# Mutating a minibinder against a DUF982 protein

The target is a DUF982 domain-containing protein from the Sinorhizobium/Ensifer group.

Target sequence: MHCFWWEKSVELELGETGGYRAVKSTREAVECLLLRWPQRDGHALAAAKRTCLQALDGKIKTEKARRAFIKAAEEAHISIRSQ

Starting binder sequence: NNNKTPAEQLEERENRAVDTAVMTVLITDRAVESALEAGDYKLGGRLAPIGKRLKEAAFKHLRELLDMD

Predicted complex (target, then binder):
């Protein structure tokens, strides 16, 4: 149950209902990027997947994965309520 | 496809490899969670170390693939 928890969650609007979801870990971020993302392609999206994978592999700090996730959300024009 | 540079083609191949590796990890973790939620601790206990080894193998394989030119 190693989730790579973040010190600050990222709250972003995902899905058609306009509800906000709090993403609290690199594991949750990867799930969003792969399964719930509004875009299939994007430079920041690809970079976020790679960065999150490196963090899951223990190669980099989870804060770098969190920042890459935020950049991917900005690229996709996803509303971020809190970061 | 034919309009992409060799660098863009390589990046796409690498992106697909990353997607596959992460999806493998997520599916394995979900399978372990599902077994435990269902109270099948024998299956969950057997799947957990398999998931760890799959993650390790996926990261090793991906590094080898990304170092190829």
């Amino acid at each position: 149950m190693h989730c790579f928890w973040w010190e600050k969650s990222v709250e972003l609007e995902l899905g058609e209902t306009g509800g906000y979801r709090a993403v609290k870990s690199t594991r949750e971020a990867v799930e969003c990027l792969l399964l719930r993302w509004p875009q299939r392609d994007g430079h920041a999206l690809a970079a976020a997947k790679r960065t999150c994978l490196q963090a899951l592999d223990g190669k980099i700090k989870t804060e770098k994965a969190r920042r890459a996730f935020i950049k991917a959300a900005e690229e996709a024009h996803i509303s971020i309520r809190s970061q | 496809n034919n309009n992409k540079t060799p660098a863009e083609q390589l990046e796409e191949r690498e992106n697909r490899a990353v997607d596959t590796a992460v999806m493998t990890v997520l599916i394995t973790d979900r399978a372990v969670e599902s077994a435990l939620e269902a109270g099948d601790y024998k299956l969950g206990g057997r799947l957990a170390p398999i998931g760890k080894r799959l993650k390790e193998a996926a990261f090793k394989h991906l590094r080898e693939l990304l170092d190829m030119d």

All structures and binding outcomes here are computed predictions, and none has been measured in an experiment.

## Step 1

Q: Mutating the starting binder with N15Y, V18L and K55R would impair recognition of the target. True?

A: True, recognition is predicted to be impaired. In the binder's first helix, N15 hydrogen-bonds to target R50, and V18 rests against target K49 and R50. K55, in its second helix, has no steady contact. Larger side chains at 15 and 18 may crowd the site, but the variant cannot be placed reliably. The start remains the parent sequence, the best design so far.

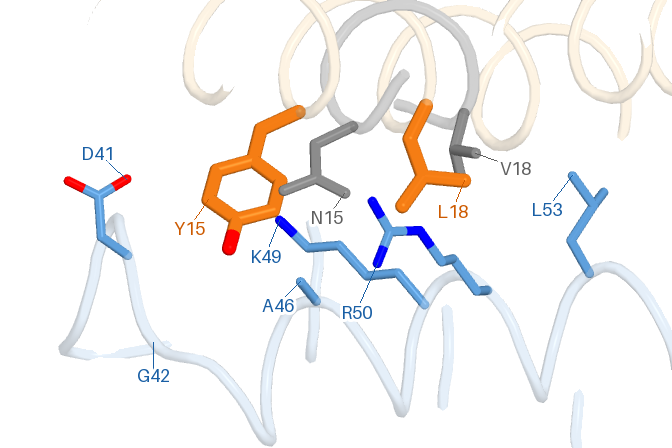
V18L and N15Y near target A46, K49, R50 and L53, with old side chains gray, new ones orange and target residues blue. Only one of the repeated predictions is pictured each time, with dashes for its possible hydrogen bonds; the discussion ignores those that don't recur across predictions.

## Step 2

Q: Is the D29Y, K55D, F59K variant expected to bind less well than the parent sequence?

A: Yes, weaker binding is predicted. Binder D29 forms a salt bridge with target R27, while binder F59 lies against target L53, L56 and D57. Losing the acid or the aromatic ring could be costly, though the variant's position is too uncertain to show new contacts.

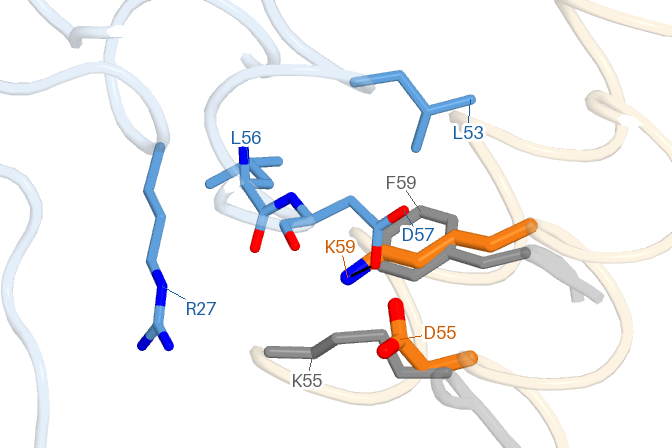
F59K and K55D with target R27, L53, L56 and D57.

## Step 3

Q: Is the L66E variant predicted to bind better or worse than the parent sequence?

A: Far better, by prediction. L66, in the binder's second helix, only grazes target R50, whereas glutamate forms a salt bridge with it. Binder A21 also gains contact with target L53. Pairing an acid with the positive arginine plausibly explains the gain. L66E is carried forward.

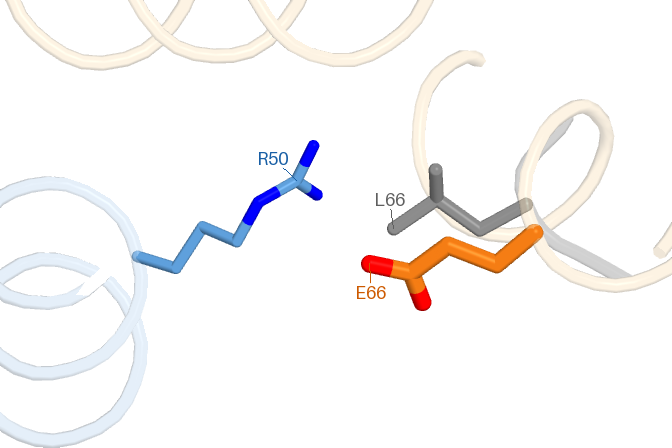
L66E with target R50.

## Step 4

Q: Were the binder to carry D19P, F59W and E66N, how would it fare?

A: Likely far worse than the parent sequence. There, binder D19 and E66 form salt bridges with target K49 and R50 respectively, and F59 meets target L53 and D57. The variant has no dependable modelled arrangement. It loses both acids, and proline may distort the first helix, but the individual effects cannot be separated.

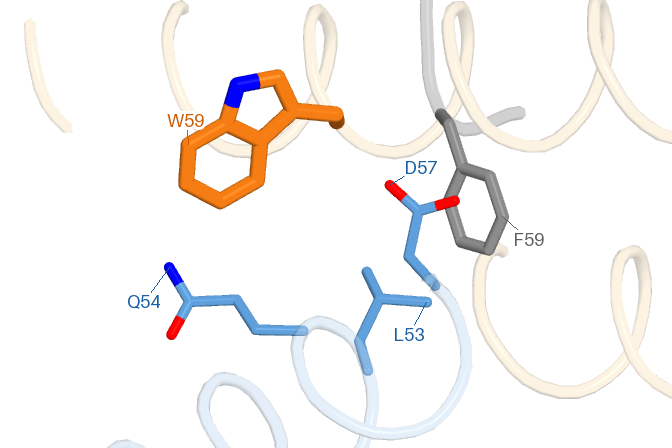
F59W with target L53, Q54 and D57.

## Step 5

Q: Would the N15D, F59L variant outcompete the parent sequence for the target?

A: No, it is predicted to lose by a wide margin. Binder D15 merely brushes target A46 and R50, lacking the asparagine's hydrogen bond. Binder L59 still meets target L53 and D57. Elsewhere, binder A21 loses target L53, while binder R30 gains a salt bridge to target E31. The missing hydrogen bond, the smaller side chain at 59, or both may be responsible.

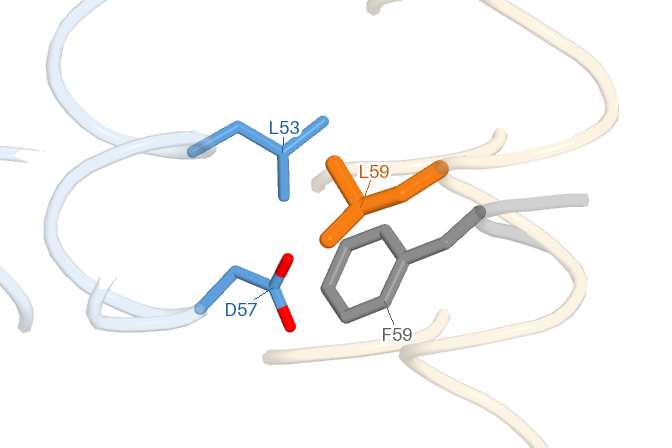
F59L with target L53 and D57.

## Step 6

Q: Weaker or stronger: the binder with D19S and D29P?

A: Much weaker, as modelled. These mutations remove the acids that pair with target K49 and R27, and no trustworthy placement emerges. Proline also cannot donate a backbone hydrogen bond, so the first helix itself may suffer.

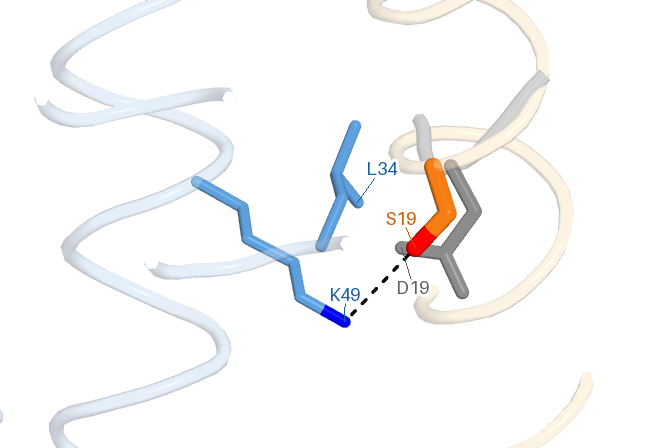
D19S with target L34 and K49.

## Step 7

Q: A21V with E66M would impair recognition of the target. True?

A: Not true; recognition is predicted to improve. Binder V21 keeps alanine's contact with target L53, while M66 gives up the salt bridge to target R50 and only skims Q54. Binder D29, F59 and L62 gain target M1, L56 and L53 respectively, and binder L26 loses target V30. Fuller nonpolar packing around L53 may outweigh the lost charge pair, though neither mutation is tested alone. Both enter the parent sequence.

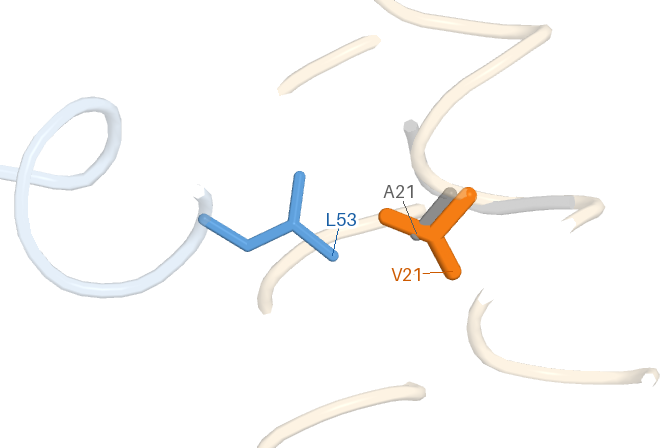
A21V with target L53.

## Step 8

Q: Would the L62A variant be expected to bind less well than the parent sequence?

A: No, comparable binding is predicted. Leucine at this second-helix position sits against target L53, which alanine scarcely reaches, while binder M66 gains contact with target R50. The long side chain seems dispensable, but the mutation is not kept at this step.

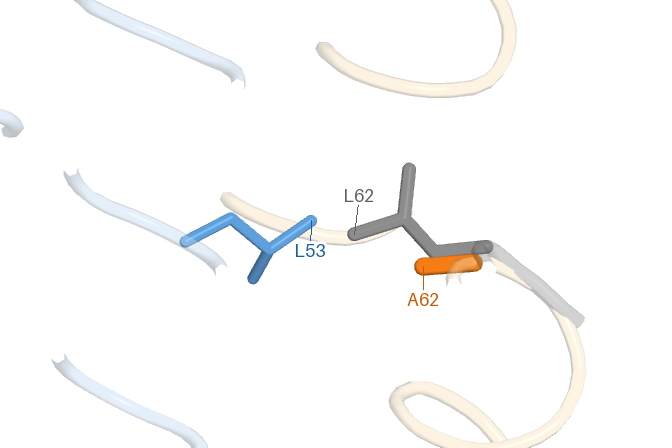
L62A with target L53.

## Step 9

Q: Is the V22L, L62A variant expected to bind better or worse than the parent sequence?

A: Better, according to the prediction. Binder V22, in the first helix, contacts target V30, L34 and L53; leucine keeps these and reaches K49 too. Binder A62 retains contact with target L53, binder V18 gains it, and binder L26 regains target V30. Since L62A alone changes little, V22L probably supplies the gain by filling this hydrophobic patch more fully. Both mutations are carried forward.

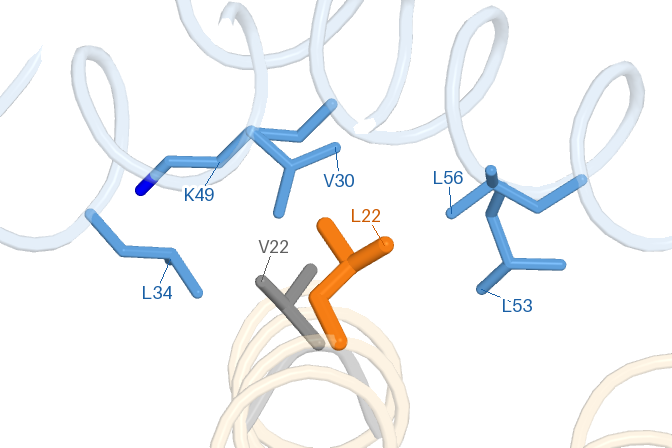
V22L with target V30, L34, K49, L53 and L56.

## Step 10

Q: Were the binder to carry L26T and F59W, how would it fare?

A: Likely worse than the parent sequence. Binder L26 touches target V30 and E31, but the shorter threonine keeps only E31. Binder W59 has the same partners as phenylalanine. Binder D19 loses target L34, while binder R30 gains a salt bridge to target E31. Reduced nonpolar contact may explain the decline, though neither mutation is isolated.

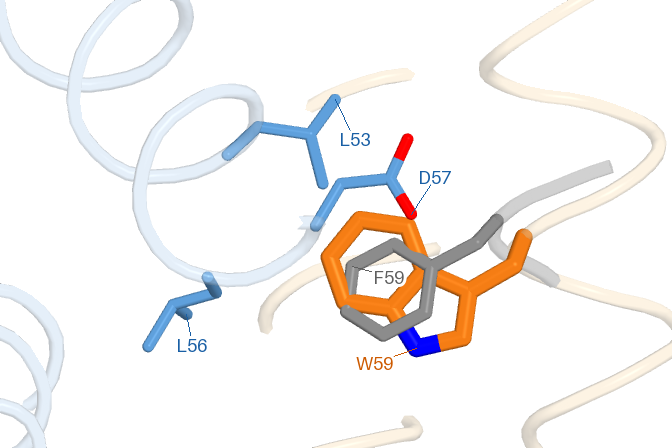
F59W with target L53, L56 and D57.

## Step 11

Q: Would the D19E, R30K, M66G variant outcompete the parent sequence?

A: No, it is expected to lose. Binder E19 preserves the salt bridge to target K49 but no longer packs against it. Binder position 30 has no steady partner before or after, and G66 loses methionine's light contacts. Binder L26 shifts from target V30 to L35, and binder A62 leaves target L53. Looser packing and glycine's low helix propensity are both possible causes.

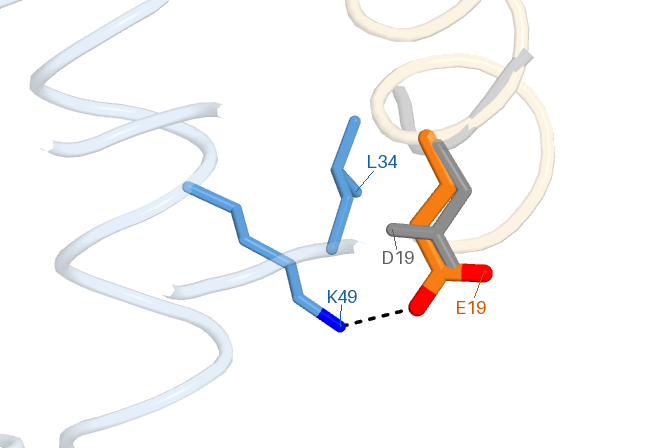
D19E with target L34 and K49.

## Step 12

Q: Weaker or stronger: the binder with L22E and M66Q?

A: Far weaker in the prediction. Binder L22 nestles among target V30, L34, K49 and L53, whereas M66 makes only glancing contacts. A charge in that largely nonpolar patch is a plausible cost, but the mutations come together and the variant's placement is unresolved.

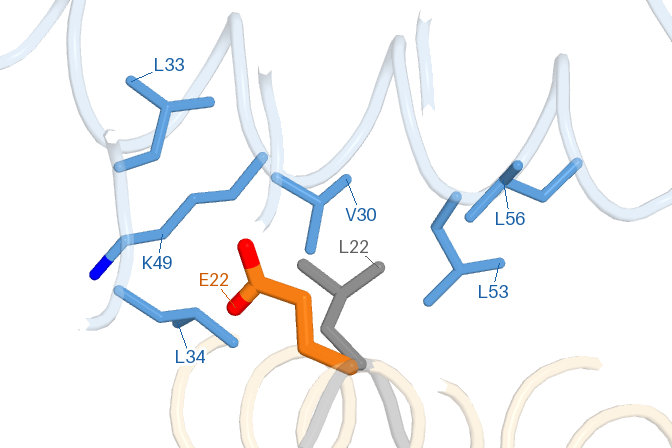
L22E, overlaid on the parent sequence's pose, with target V30, L34, K49 and L53.

## Step 13

Q: L26K with D29L would impair recognition of the target. True?

A: True, and the predicted impairment is large. Binder K26 touches target E31 without forming a salt bridge and loses leucine's contact with V30. Binder L29 lies against target M1 and R27 but cannot pair with the arginine's charge as aspartate does. This stretch of the first helix seems to prefer a nonpolar residue at 26 with an acid at 29.

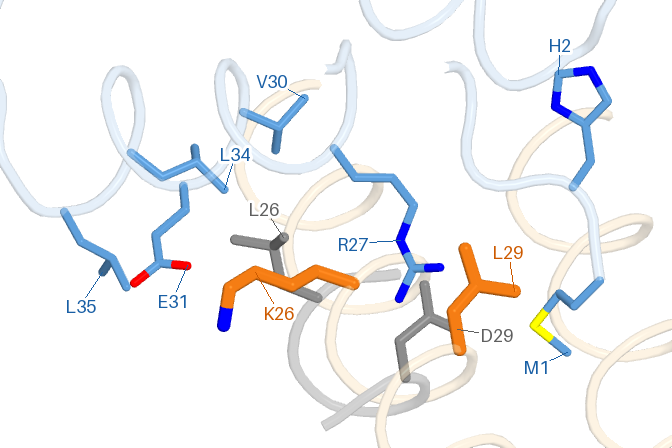
L26K and D29L near target M1, R27, V30 and E31.

## Step 14

Q: Is the D29Y, F59W variant predicted to bind less well than the parent sequence?

A: Yes, much weaker binding is expected. Binder Y29 still touches target R27, but the salt bridge is gone. Binder W59 keeps target L53, L56 and D57, while binder A62 loses L53. The missing charge pair may matter, as may tryptophan's bulk.

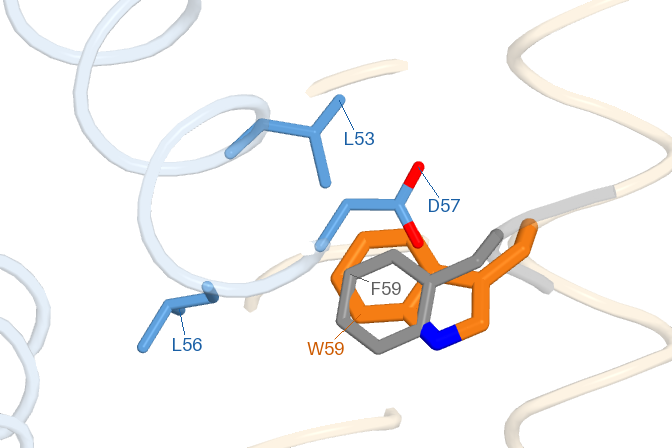
F59W with target L53, L56 and D57.

## Step 15

Q: Is the E11N, E14T, D69Q variant predicted to bind better or worse than the parent sequence?

A: Better, as computed. In the binder's first helix, E11 hardly reaches target R50, whereas N11 hydrogen-bonds to it, including through the backbone. Binder T14 trades a salt bridge to that arginine for packing, and the terminal Q69 brushes it where aspartate has no steady contact. Close hydrogen bonding may suit R50 better than several acids do, though no single mutation can be credited. All three join the parent sequence.

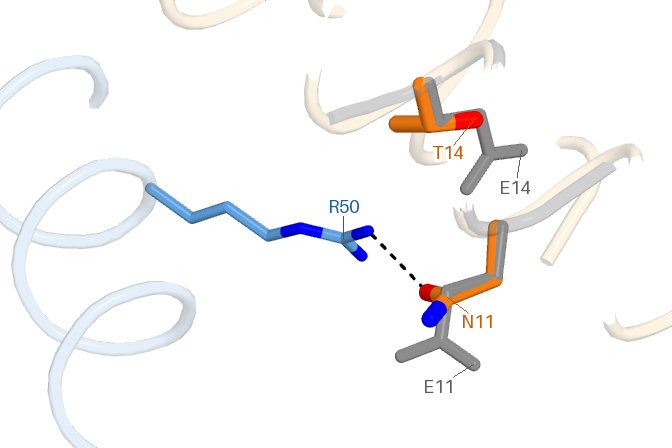
E11N and E14T with target R50.

## Step 16

Q: Were the binder to carry V18N and L22D, how would it fare?

A: Likely far worse than the parent sequence. Together, binder V18 and L22 cover target V30, L34, K49, R50 and L53. The variant cannot be positioned with confidence. An amide and an acid would probably pay heavily to shed water against such a greasy surface.

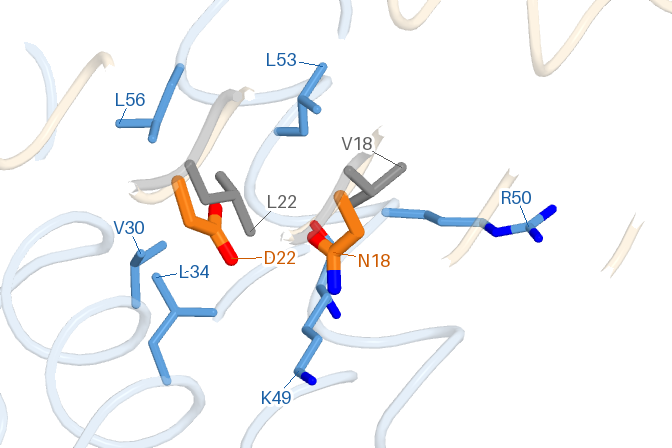
L22D and V18N, overlaid on the parent sequence's pose, with target V30, L34, K49, R50 and L53.

## Step 17

Q: Would the R63G variant outcompete the parent sequence?

A: Plausibly not; they look evenly matched in the prediction. R63, in the binder's second helix, forms a salt bridge with target D57 but also lies against the positive target K59. Glycine has neither contact, so the lost attraction and repulsion may cancel. The parent sequence keeps R63.

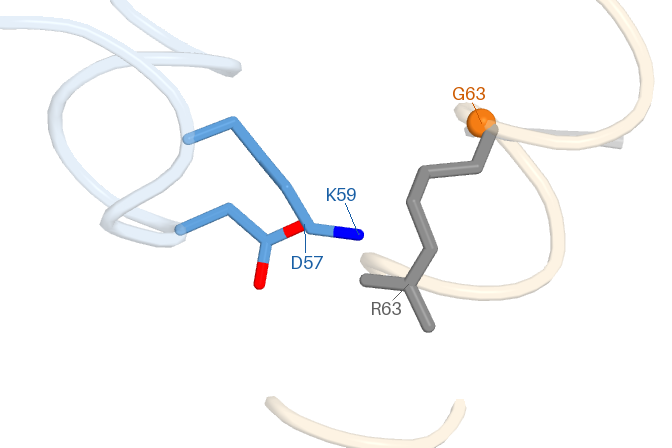
R63G with target D57 and K59.

## Step 18

Q: Weaker or stronger: the binder with L22M?

A: Weaker, as modelled. Methionine retains target V30, K49 and L53 but loses L34. Shape appears to matter as well as hydrophobicity, with branched leucine fitting better than either slender methionine or shorter valine.

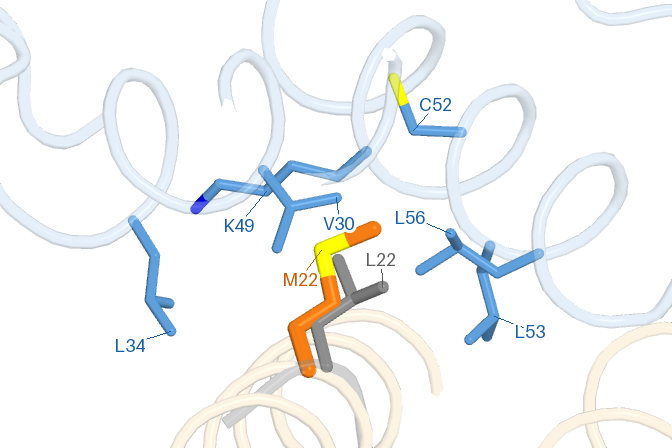
L22M with target V30, L34, K49, C52, L53 and L56.

## Step 19

Q: L26N, F59K and R63W together would impair recognition of the target. True?

A: True, poorer recognition is predicted. Binder N26 loses target V30 and only grazes E31 and L35. The binder's new K59 keeps target L53 and forms a salt bridge with D57, but loses L56. Binder W63 spreads over target L53, Q54, D57 and K59, hydrogen-bonding to D57, while binder A62 loses L53. The added contacts apparently fail to repay the lost nonpolar packing, and the parent sequence stands.

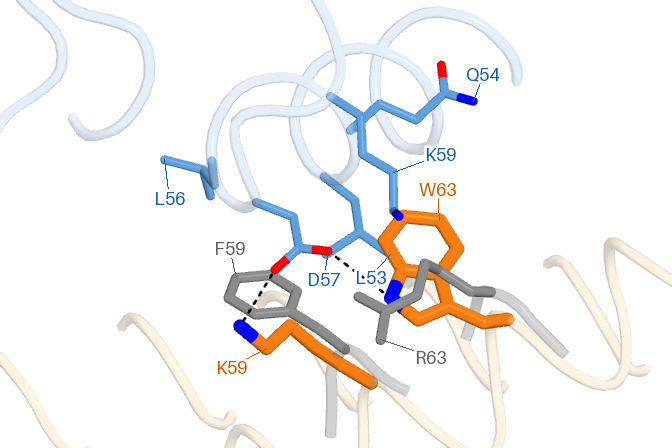
R63W and F59K with target L53, Q54, L56, D57 and K59.

## What the target wants from a binder

The best design is the one from step 15, predicted to bind far better than the start. Relative to the start, it carries E11N, E14T, A21V, V22L, L62A, L66M and D69Q.

Final sequence: NNNKTPAEQLNERTNRAVDTVLMTVLITDRAVESALEAGDYKLGGRLAPIGKRLKEAAFKHARELMDMQ

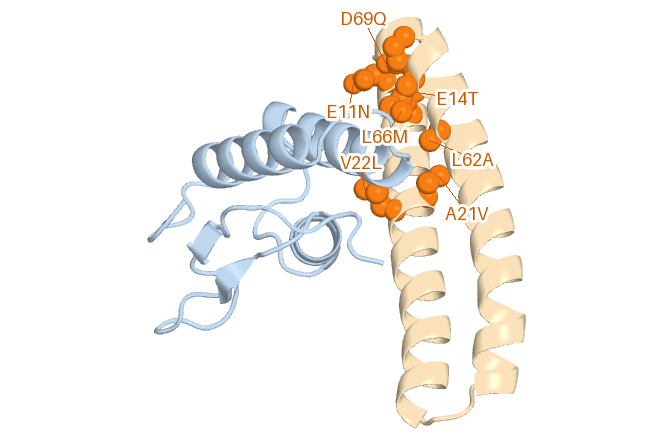
The whole final complex, with the target pale blue, the binder pale orange and side chains that differ from the start as orange spheres.

The predictions favor a nonpolar core over target V30, L34, L53 and L56, supplied by binder V18, V21, L22, M23, L26 and F59. Leucine at 22 has the most direct support. Every variant replacing L26 or F59 fares worse, though always alongside other mutations.

Around that core, they favor aspartates at binder 19 and 29 to pair with target K49 and R27; binder E33 also pairs with R27. Target R50 is well served by hydrogen bonds from binder N11 and N15, with packing from T14 and M66. Glutamate at binder 66 is favored over leucine, but its salt bridge is not essential. Binder positions 62 and 63 tolerate small side chains.

The predictions, mostly from combined mutations, argue against polar or charged residues at binder 18, 22 and 26, against removing the acids at 19 and 29, and against proline in the first helix.